Engineer: The target is a bacterial THIF-type NAD/FAD binding fold domain-containing protein, and the binder is a nanobody.

Target sequence: MKSEQFIRTEKLIGSISQKKIQESTIAVFGLGGVGSFTVEALARAGIGTIIIIDNDTINESNINRQLFATHSTVGKLKIDIARMRILDINPNCIVKAYPVFYKPEETNITNTLNKDLAQCSYIIDAIDTVSSKLKLYETAQNLNIPIISCMGTGNKLDATKFCISDIYKTSVCPLARVIRRECKKRRIKHLKVLYSTETPRTSIIKNDQEESRKIAPASISFVPSVAGLLLAGEVIKEIISKD

Starting nanobody: EVQLVESGGGLVQAGGSLRLFCAASGFTDGPLYGAWLRQAPGKRREWVADILDDGDAEYADSVKDRFTISRDNAKNTVSLQMNSLKPEDTAIYFCARVPSEYDEYGISYPGEYYYWGQGTQVTVSS

Co-folded model of the target and the binder:
Amino acid sequence: MKSEQFIRTEKLIGSISQKKIQESTIAVFGLGGVGSFTVEALARAGIGTIIIIDNDTINESNINRQLFATHSTVGKLKIDIARMRILDINPNCIVKAYPVFYKPEETNITNTLNKDLAQCSYIIDAIDTVSSKLKLYETAQNLNIPIISCMGTGNKLDATKFCISDIYKTSVCPLARVIRRECKKRRIKHLKVLYSTETPRTSIIKNDQEESRKIAPASISFVPSVAGLLLAGEVIKEIISKD
Amino acid sequence: EVQLVESGGGLVQAGGSLRLFCAASGFTDGPLYGAWLRQAPGKRREWVADILDDGDAEYADSVKDRFTISRDNAKNTVSLQMNSLKPEDTAIYFCARVPSEYDEYGISYPGEYYYWGQGTQVTVSS
């Protein structure tokens, strides 16, 4: 199957690599500011099967950073908008959509999803809940499926500070620090991550109002999106470099 | 209002010792993460050591075996004991703290907001 939409990519990476991409299955967990741009890049690269996992609806507060969030999509499921967009980009893509929150205790849904994950070339973690991240790392290890995990992207302005590293060689990022401790407890010896070496901004309290009990992370459109594109890029580069 | 106050900096001879303190106030829960960073003249801010709520500590290679980070959760302080100081340790030292958040399964994780102190000068003369 030679589509004109992939000719420019095929010129860059060759027909063998394009076929490897077409034959690949990639799962993306979380469709927020990181994951939405990850699935965009995967679809445009010609990934043959994309598994997407997210239970959230689109909120107006998502518009500043999430690809699927526009005024016309507020109130709709992220998974539904993502599926429609992926198929509009590549009608031949097989999309397997799981409108679920990936939970440690959900055995029936986990077992069905785990069967699909066992066929994956790669798993991409863009979940914002630490317990769910840790469960996913254990699942990927048990299935022997490669995984890359995204660390924190909030309170940052410099998208050029993202690095790909093993969790045990990370620095600066507090989420990576917690994940490193939790991985040691669970005997996870290796975990590829995307994280930022940018120190967070210090100006939070000057204009903060005591209107909200929960502190929402500050974010800007061009930082989580770059992290998402970098995740897709690393995975695709690993796929085409096999053999 | 969250407030971090560093103290304990000063001038010291090479081979000497100093102890830095970071007092935190205004957190609703004890902060998960405490760290010390430093910035030497003309250089970028570098991570020195950090400590989590359970006392798990990590150190930069350049200070390992000379510096000890500790915390007192009752007083909400993080301290840095600096021994065998070298002129290369001359810098402004900054405390950083990150509040605890909890997911529905009780696992603590860092909030995304960093809080910083104003810094305290450490000068090590040769």

Where is the site?

Analyst: It spans the target's helical stretches around Val130 and from Pro174 to Lys185, plus nearby loops. Numbering is sequential along each chain, not by an antibody scheme. Every structure and effect on binding here is a computational prediction, not a measurement.

Engineer: The first step changes the binder's Asp103 to Phe and Tyr113 to Val in CDR3. Asp103 hydrogen-bonds to target Ser131, while Tyr113 touches target Ile204 and Ile215. Is this a poorer binder than the parent sequence, our best so far?

Analyst: No, it is predicted to be equivalent, so the parent stays. The pose shifts, with Phe103 against target Val130, Leu175 and Val178, and Val113 against Pro217. New nonpolar contacts may offset the lost hydrogen bonds.

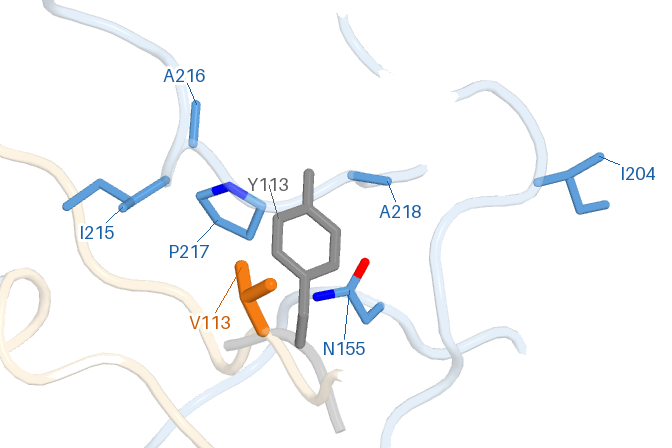
Tyr113 to Val, with the old side chain gray, the new one orange, and target residues including Ile204, Ile215 and Pro217 blue. In every panel, a dashed line is a polar contact in that particular model; the text counts only contacts that most of the models share.

Engineer: Leu52 in CDR2 rests against target Arg177 and Arg181. Does binding rise after Leu52 to Gln?

Analyst: No, predicted binding falls sharply, and no reliable pose emerges. Leucine probably covers the arginines' hydrocarbon stems better than a polar amide can.

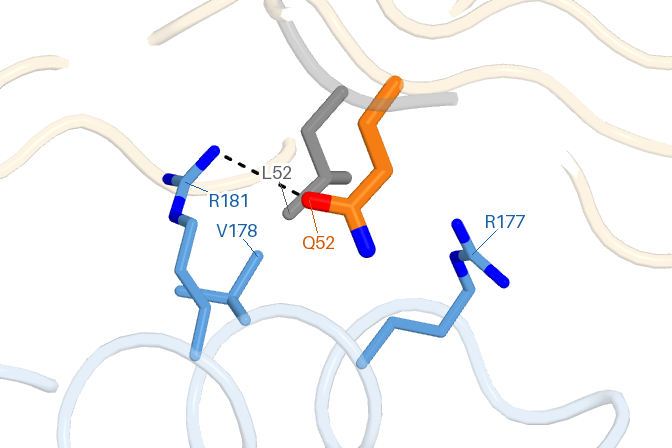
Leu52 to Gln beside target Arg177, Val178 and Arg181.

Engineer: CDR2's Asp50 and Asp56 both form salt bridges with target Arg177, and Asp56 adds a backbone hydrogen bond. Do Asp50 to Glu and Asp56 to Gln tighten or loosen the complex?

Analyst: They loosen the modelled complex. Glu50 pairs with target Arg177 and Arg180, but Gln56 only grazes Arg177 and Arg181. Losing the charge at 56 may be responsible, though neither replacement is isolated.

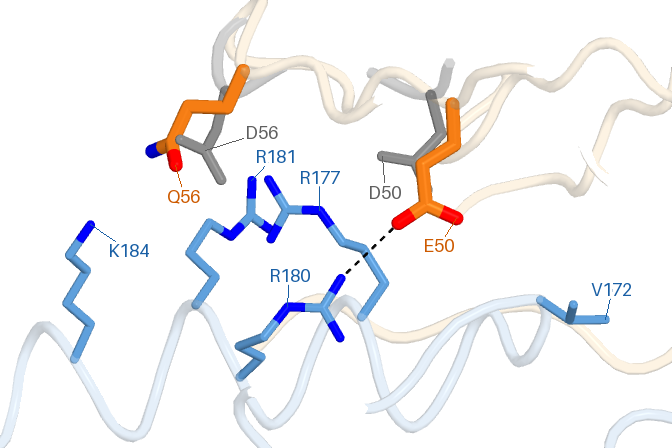
Asp50 to Glu and Asp56 to Gln near target Arg177, Arg180 and Arg181.

Engineer: Back to the leucine against target Arg177 and Arg181: is binding lost with Leu52 to Lys?

Analyst: Yes, computed binding declines steeply, leaving no trustworthy pose. Those arginines would likely repel another positive charge.

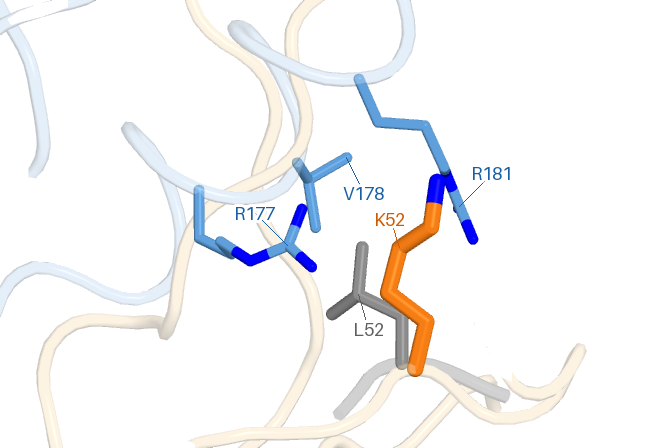
Leu52 to Lys, laid onto the parent's pose, with target Arg177, Val178 and Arg181.

Engineer: Would Leu52 to Tyr, offering the same arginines a ring, bind better or worse than the parent sequence?

Analyst: Far worse in the prediction, with no dependable placement. The rigid ring may fit poorly where branched leucine sits.

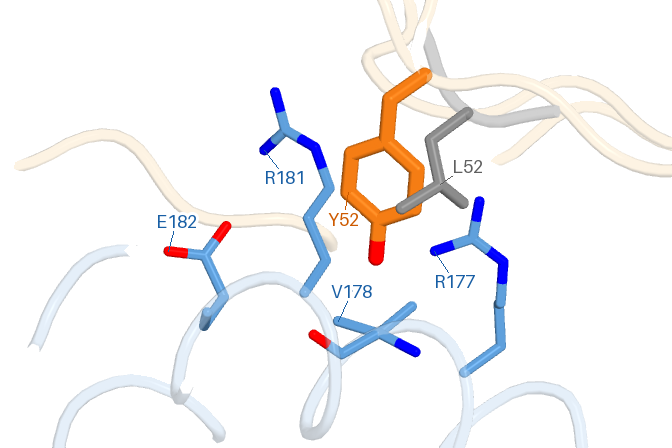
Leu52 to Tyr near target Arg177, Val178, Arg181 and Glu182.

Engineer: Does Leu52 to His, a smaller ring at that arginine contact, make a poorer binder?

Analyst: Yes, it is predicted to be much poorer, again without a settled pose. That suggests shape and nonpolar character matter here, beyond size alone.

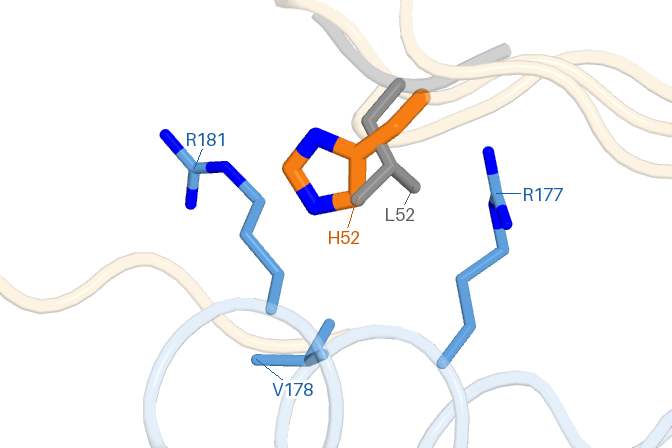
Leu52 to His beside target Arg177, Val178 and Arg181.

Engineer: Leu32 in CDR1 touches target Val178, while Tyr115 in CDR3 has no consistent contact. Does binding rise after Leu32 to Asn and Tyr115 to Phe?

Analyst: No, predicted binding stays flat, and the parent is kept. Neither new residue holds the target steadily, but binder Tyr109 now reaches Val178, perhaps compensating.

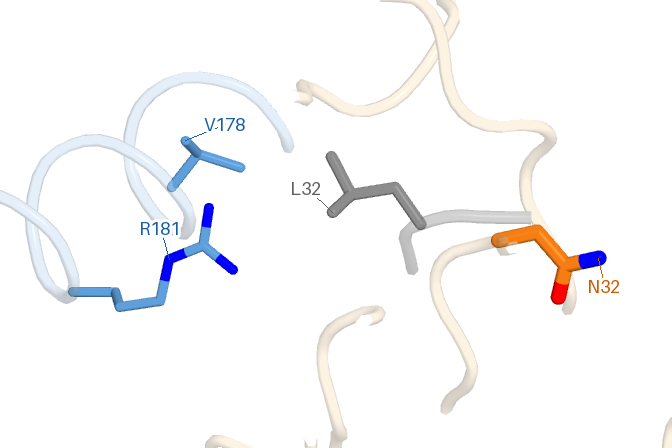
Leu32 to Asn with target Val178 and Arg181.

Engineer: CDR3's Tyr114 lies against target Pro174 and Pro200. Does Tyr114 to Val tighten or loosen the complex?

Analyst: Neither; modelled binding is about the same, so it is not adopted. Val114 keeps Pro200 and makes a backbone hydrogen bond to target Thr202, which may make up for leaving Pro174.

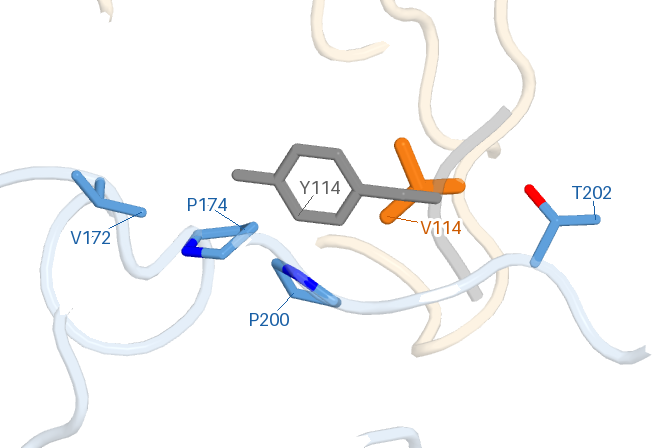
Tyr114 to Val among target Pro174, Pro200 and Thr202.

Engineer: In CDR2, Leu52 touches target Arg177 and Arg181, and Asp53 forms a salt bridge with Arg181. Is binding lost with Leu52 to Trp and Asp53 to Glu?

Analyst: Yes, predicted binding declines. Trp52 contacts both arginines and target Val178, so a large ring can be accommodated, but Glu53 has no stable partner. The missing bridge, the added bulk or both could be to blame.

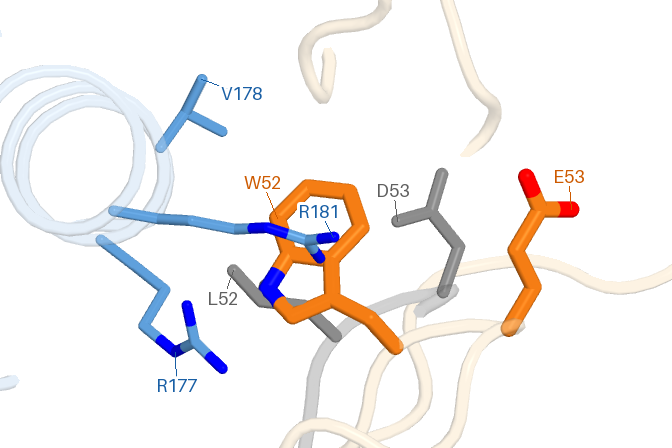
Leu52 to Trp and Asp53 to Glu beside target Arg177, Val178 and Arg181.

Engineer: Neighbouring Asp54 leans on target Arg181 and pairs with its charge. Would Asp54 to Phe bind better or worse?

Analyst: Worse than the parent sequence, by prediction. Phe54 finds no lasting contact, so the lost salt bridge is the likely cost.

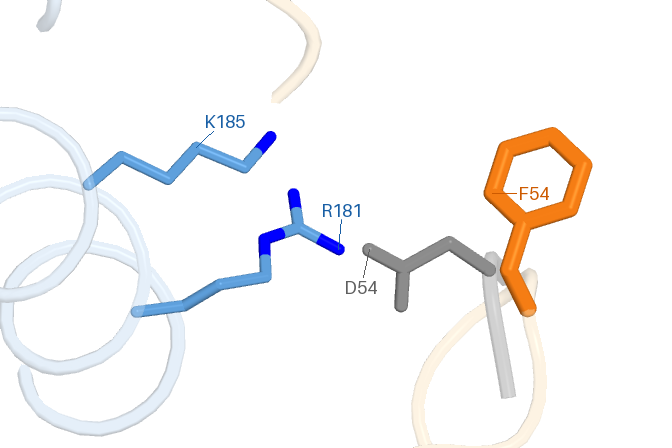
Asp54 to Phe near target Arg181 and Lys185.

Engineer: Binder Asp56 holds target Arg177 through its charge and backbone. Does Asp56 to Tyr make a poorer binder?

Analyst: Yes, a far poorer one in the model, with no reliable pose. Both this and the earlier glutamine remove the charge, suggesting the acid matters.

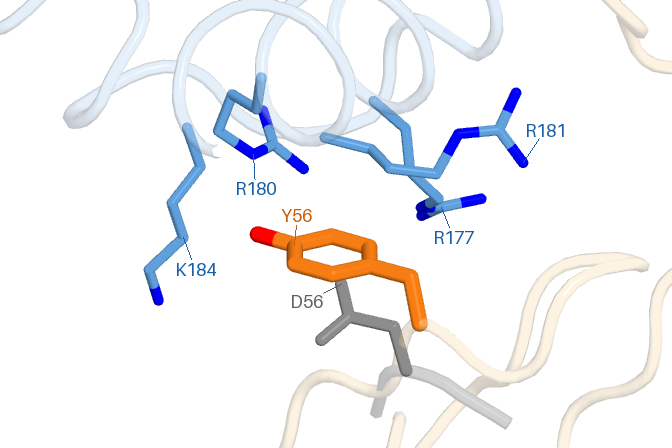
Asp56 to Tyr with target Arg177, Arg180, Arg181 and Lys184.

Engineer: Ile107 in CDR3 touches target Val130 and Ser131. Does binding rise after Ile107 to Phe?

Analyst: Yes, predicted binding rises, and this becomes the parent sequence. Phe107 keeps Val130 and reaches target Leu134, Val178 and Glu182, probably filling a largely nonpolar patch between the helices more fully. Binder Glu104 and Tyr105 also gain contact with target Phe101.

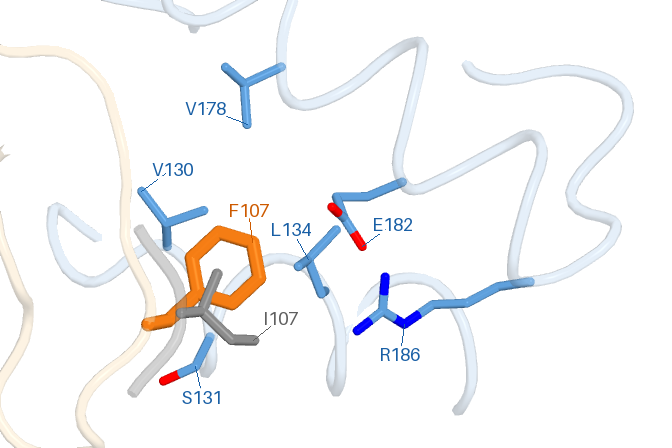
Ile107 to Phe among target Val130, Leu134, Val178 and Glu182.

Engineer: Tyr33 in CDR1 sits against target Arg177. Does Tyr33 to Leu tighten or loosen the complex?

Analyst: It tightens the modelled complex and is carried forward. Leu33 touches target Pro174 as well as Arg177, and the pose shifts, bringing binder framework Arg45 to target Thr199. The smaller side chain may let the nanobody settle more comfortably.

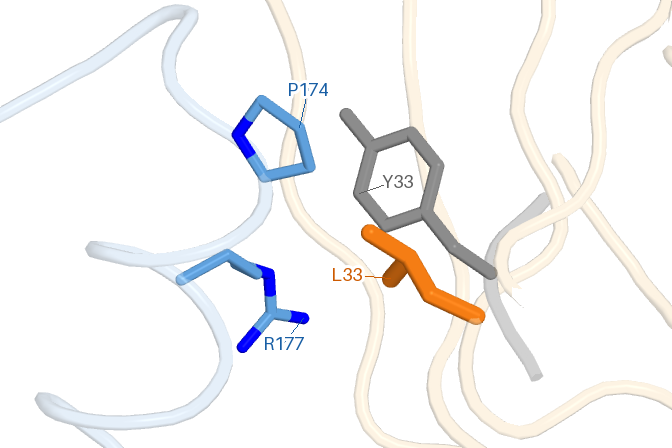
Tyr33 to Leu beside target Pro174 and Arg177.

Engineer: In this parent's CDR3, Glu101 touches target Arg213, and Tyr113 touches target Pro174 and Pro200. Is binding lost with Glu101 to Asn and Tyr113 to Val?

Analyst: No, the prediction is a gain, and both replacements join the parent. Asn101 contacts target Lys214 and Ile215, hydrogen-bonding to the latter's backbone, while Val113 meets Thr202. The pose shifts again: binder Asp54 pairs with target Lys185, while the previous step's new Pro174 and Thr199 contacts disappear. The added polar bonds may help, but neither replacement can be credited alone.

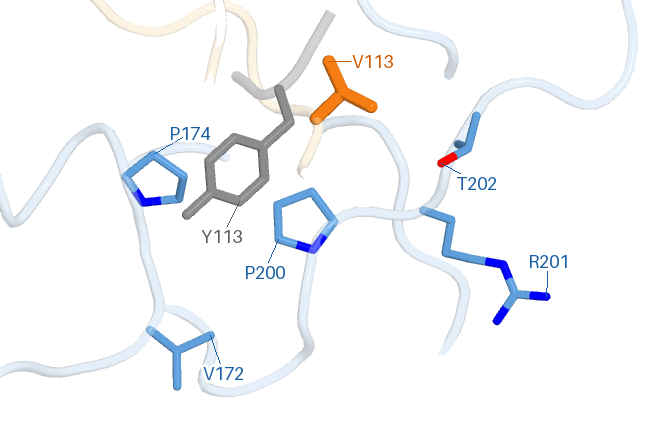
Tyr113 to Val near target Pro174, Pro200 and Thr202.

Engineer: CDR3's Tyr102 only brushes target Arg213 and Lys214. Would Tyr102 to Glu bind better or worse?

Analyst: Neither; expected binding is about the same, and the parent stands. Glu102 merely skims Arg213 without a salt bridge, so it is probably too peripheral to matter much.

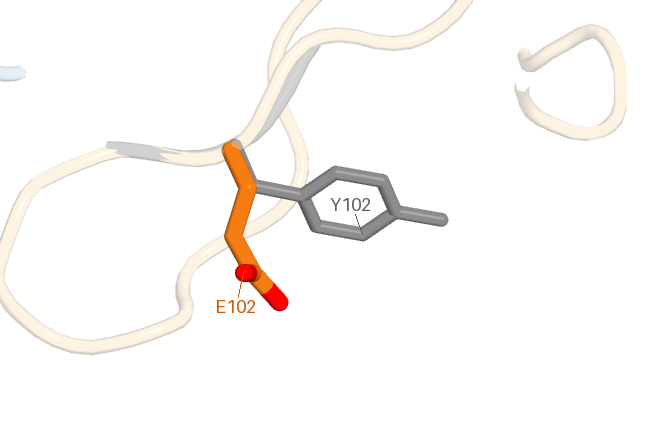
Tyr102 to Glu, with no target residue close enough to be drawn.

Engineer: Which design is best overall?

Analyst: The one carrying Tyr33 to Leu, Glu101 to Asn, Ile107 to Phe and Tyr113 to Val. It is predicted to bind far better than the start, with a confidently modelled interface.

Final sequence: EVQLVESGGGLVQAGGSLRLFCAASGFTDGPLLGAWLRQAPGKRREWVADILDDGDAEYADSVKDRFTISRDNAKNTVSLQMNSLKPEDTAIYFCARVPSNYDEYGFSYPGEVYYWGQGTQVTVSS

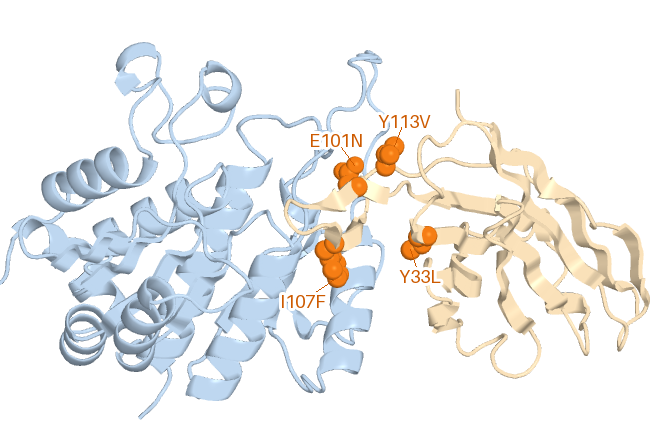
The final complex, with the target pale blue, the binder pale orange and side chains that differ from the start as orange spheres.

Engineer: What does this target want from a binder?

Analyst: The predictions favor an acidic CDR2, with Asp50, Asp53, Asp54, Asp56 and Glu58 facing the target's basic helix from Arg177 to Lys185, and nonpolar Leu52 among them. They also favor leucine over tyrosine at binder position 33, and aromatic Phe107 on the patch formed by target Val130, Leu134 and Val178. Binder Asn101 and Val113 are favored as a pair against the target's loops.

Binder positions 32, 102, 103, 114 and 115 tolerate the replacements tried, some only in pairs, without predicted gain. The predictions argue against removing the acids at 54 or 56, and against putting a polar, positive or aromatic side chain in place of Leu52.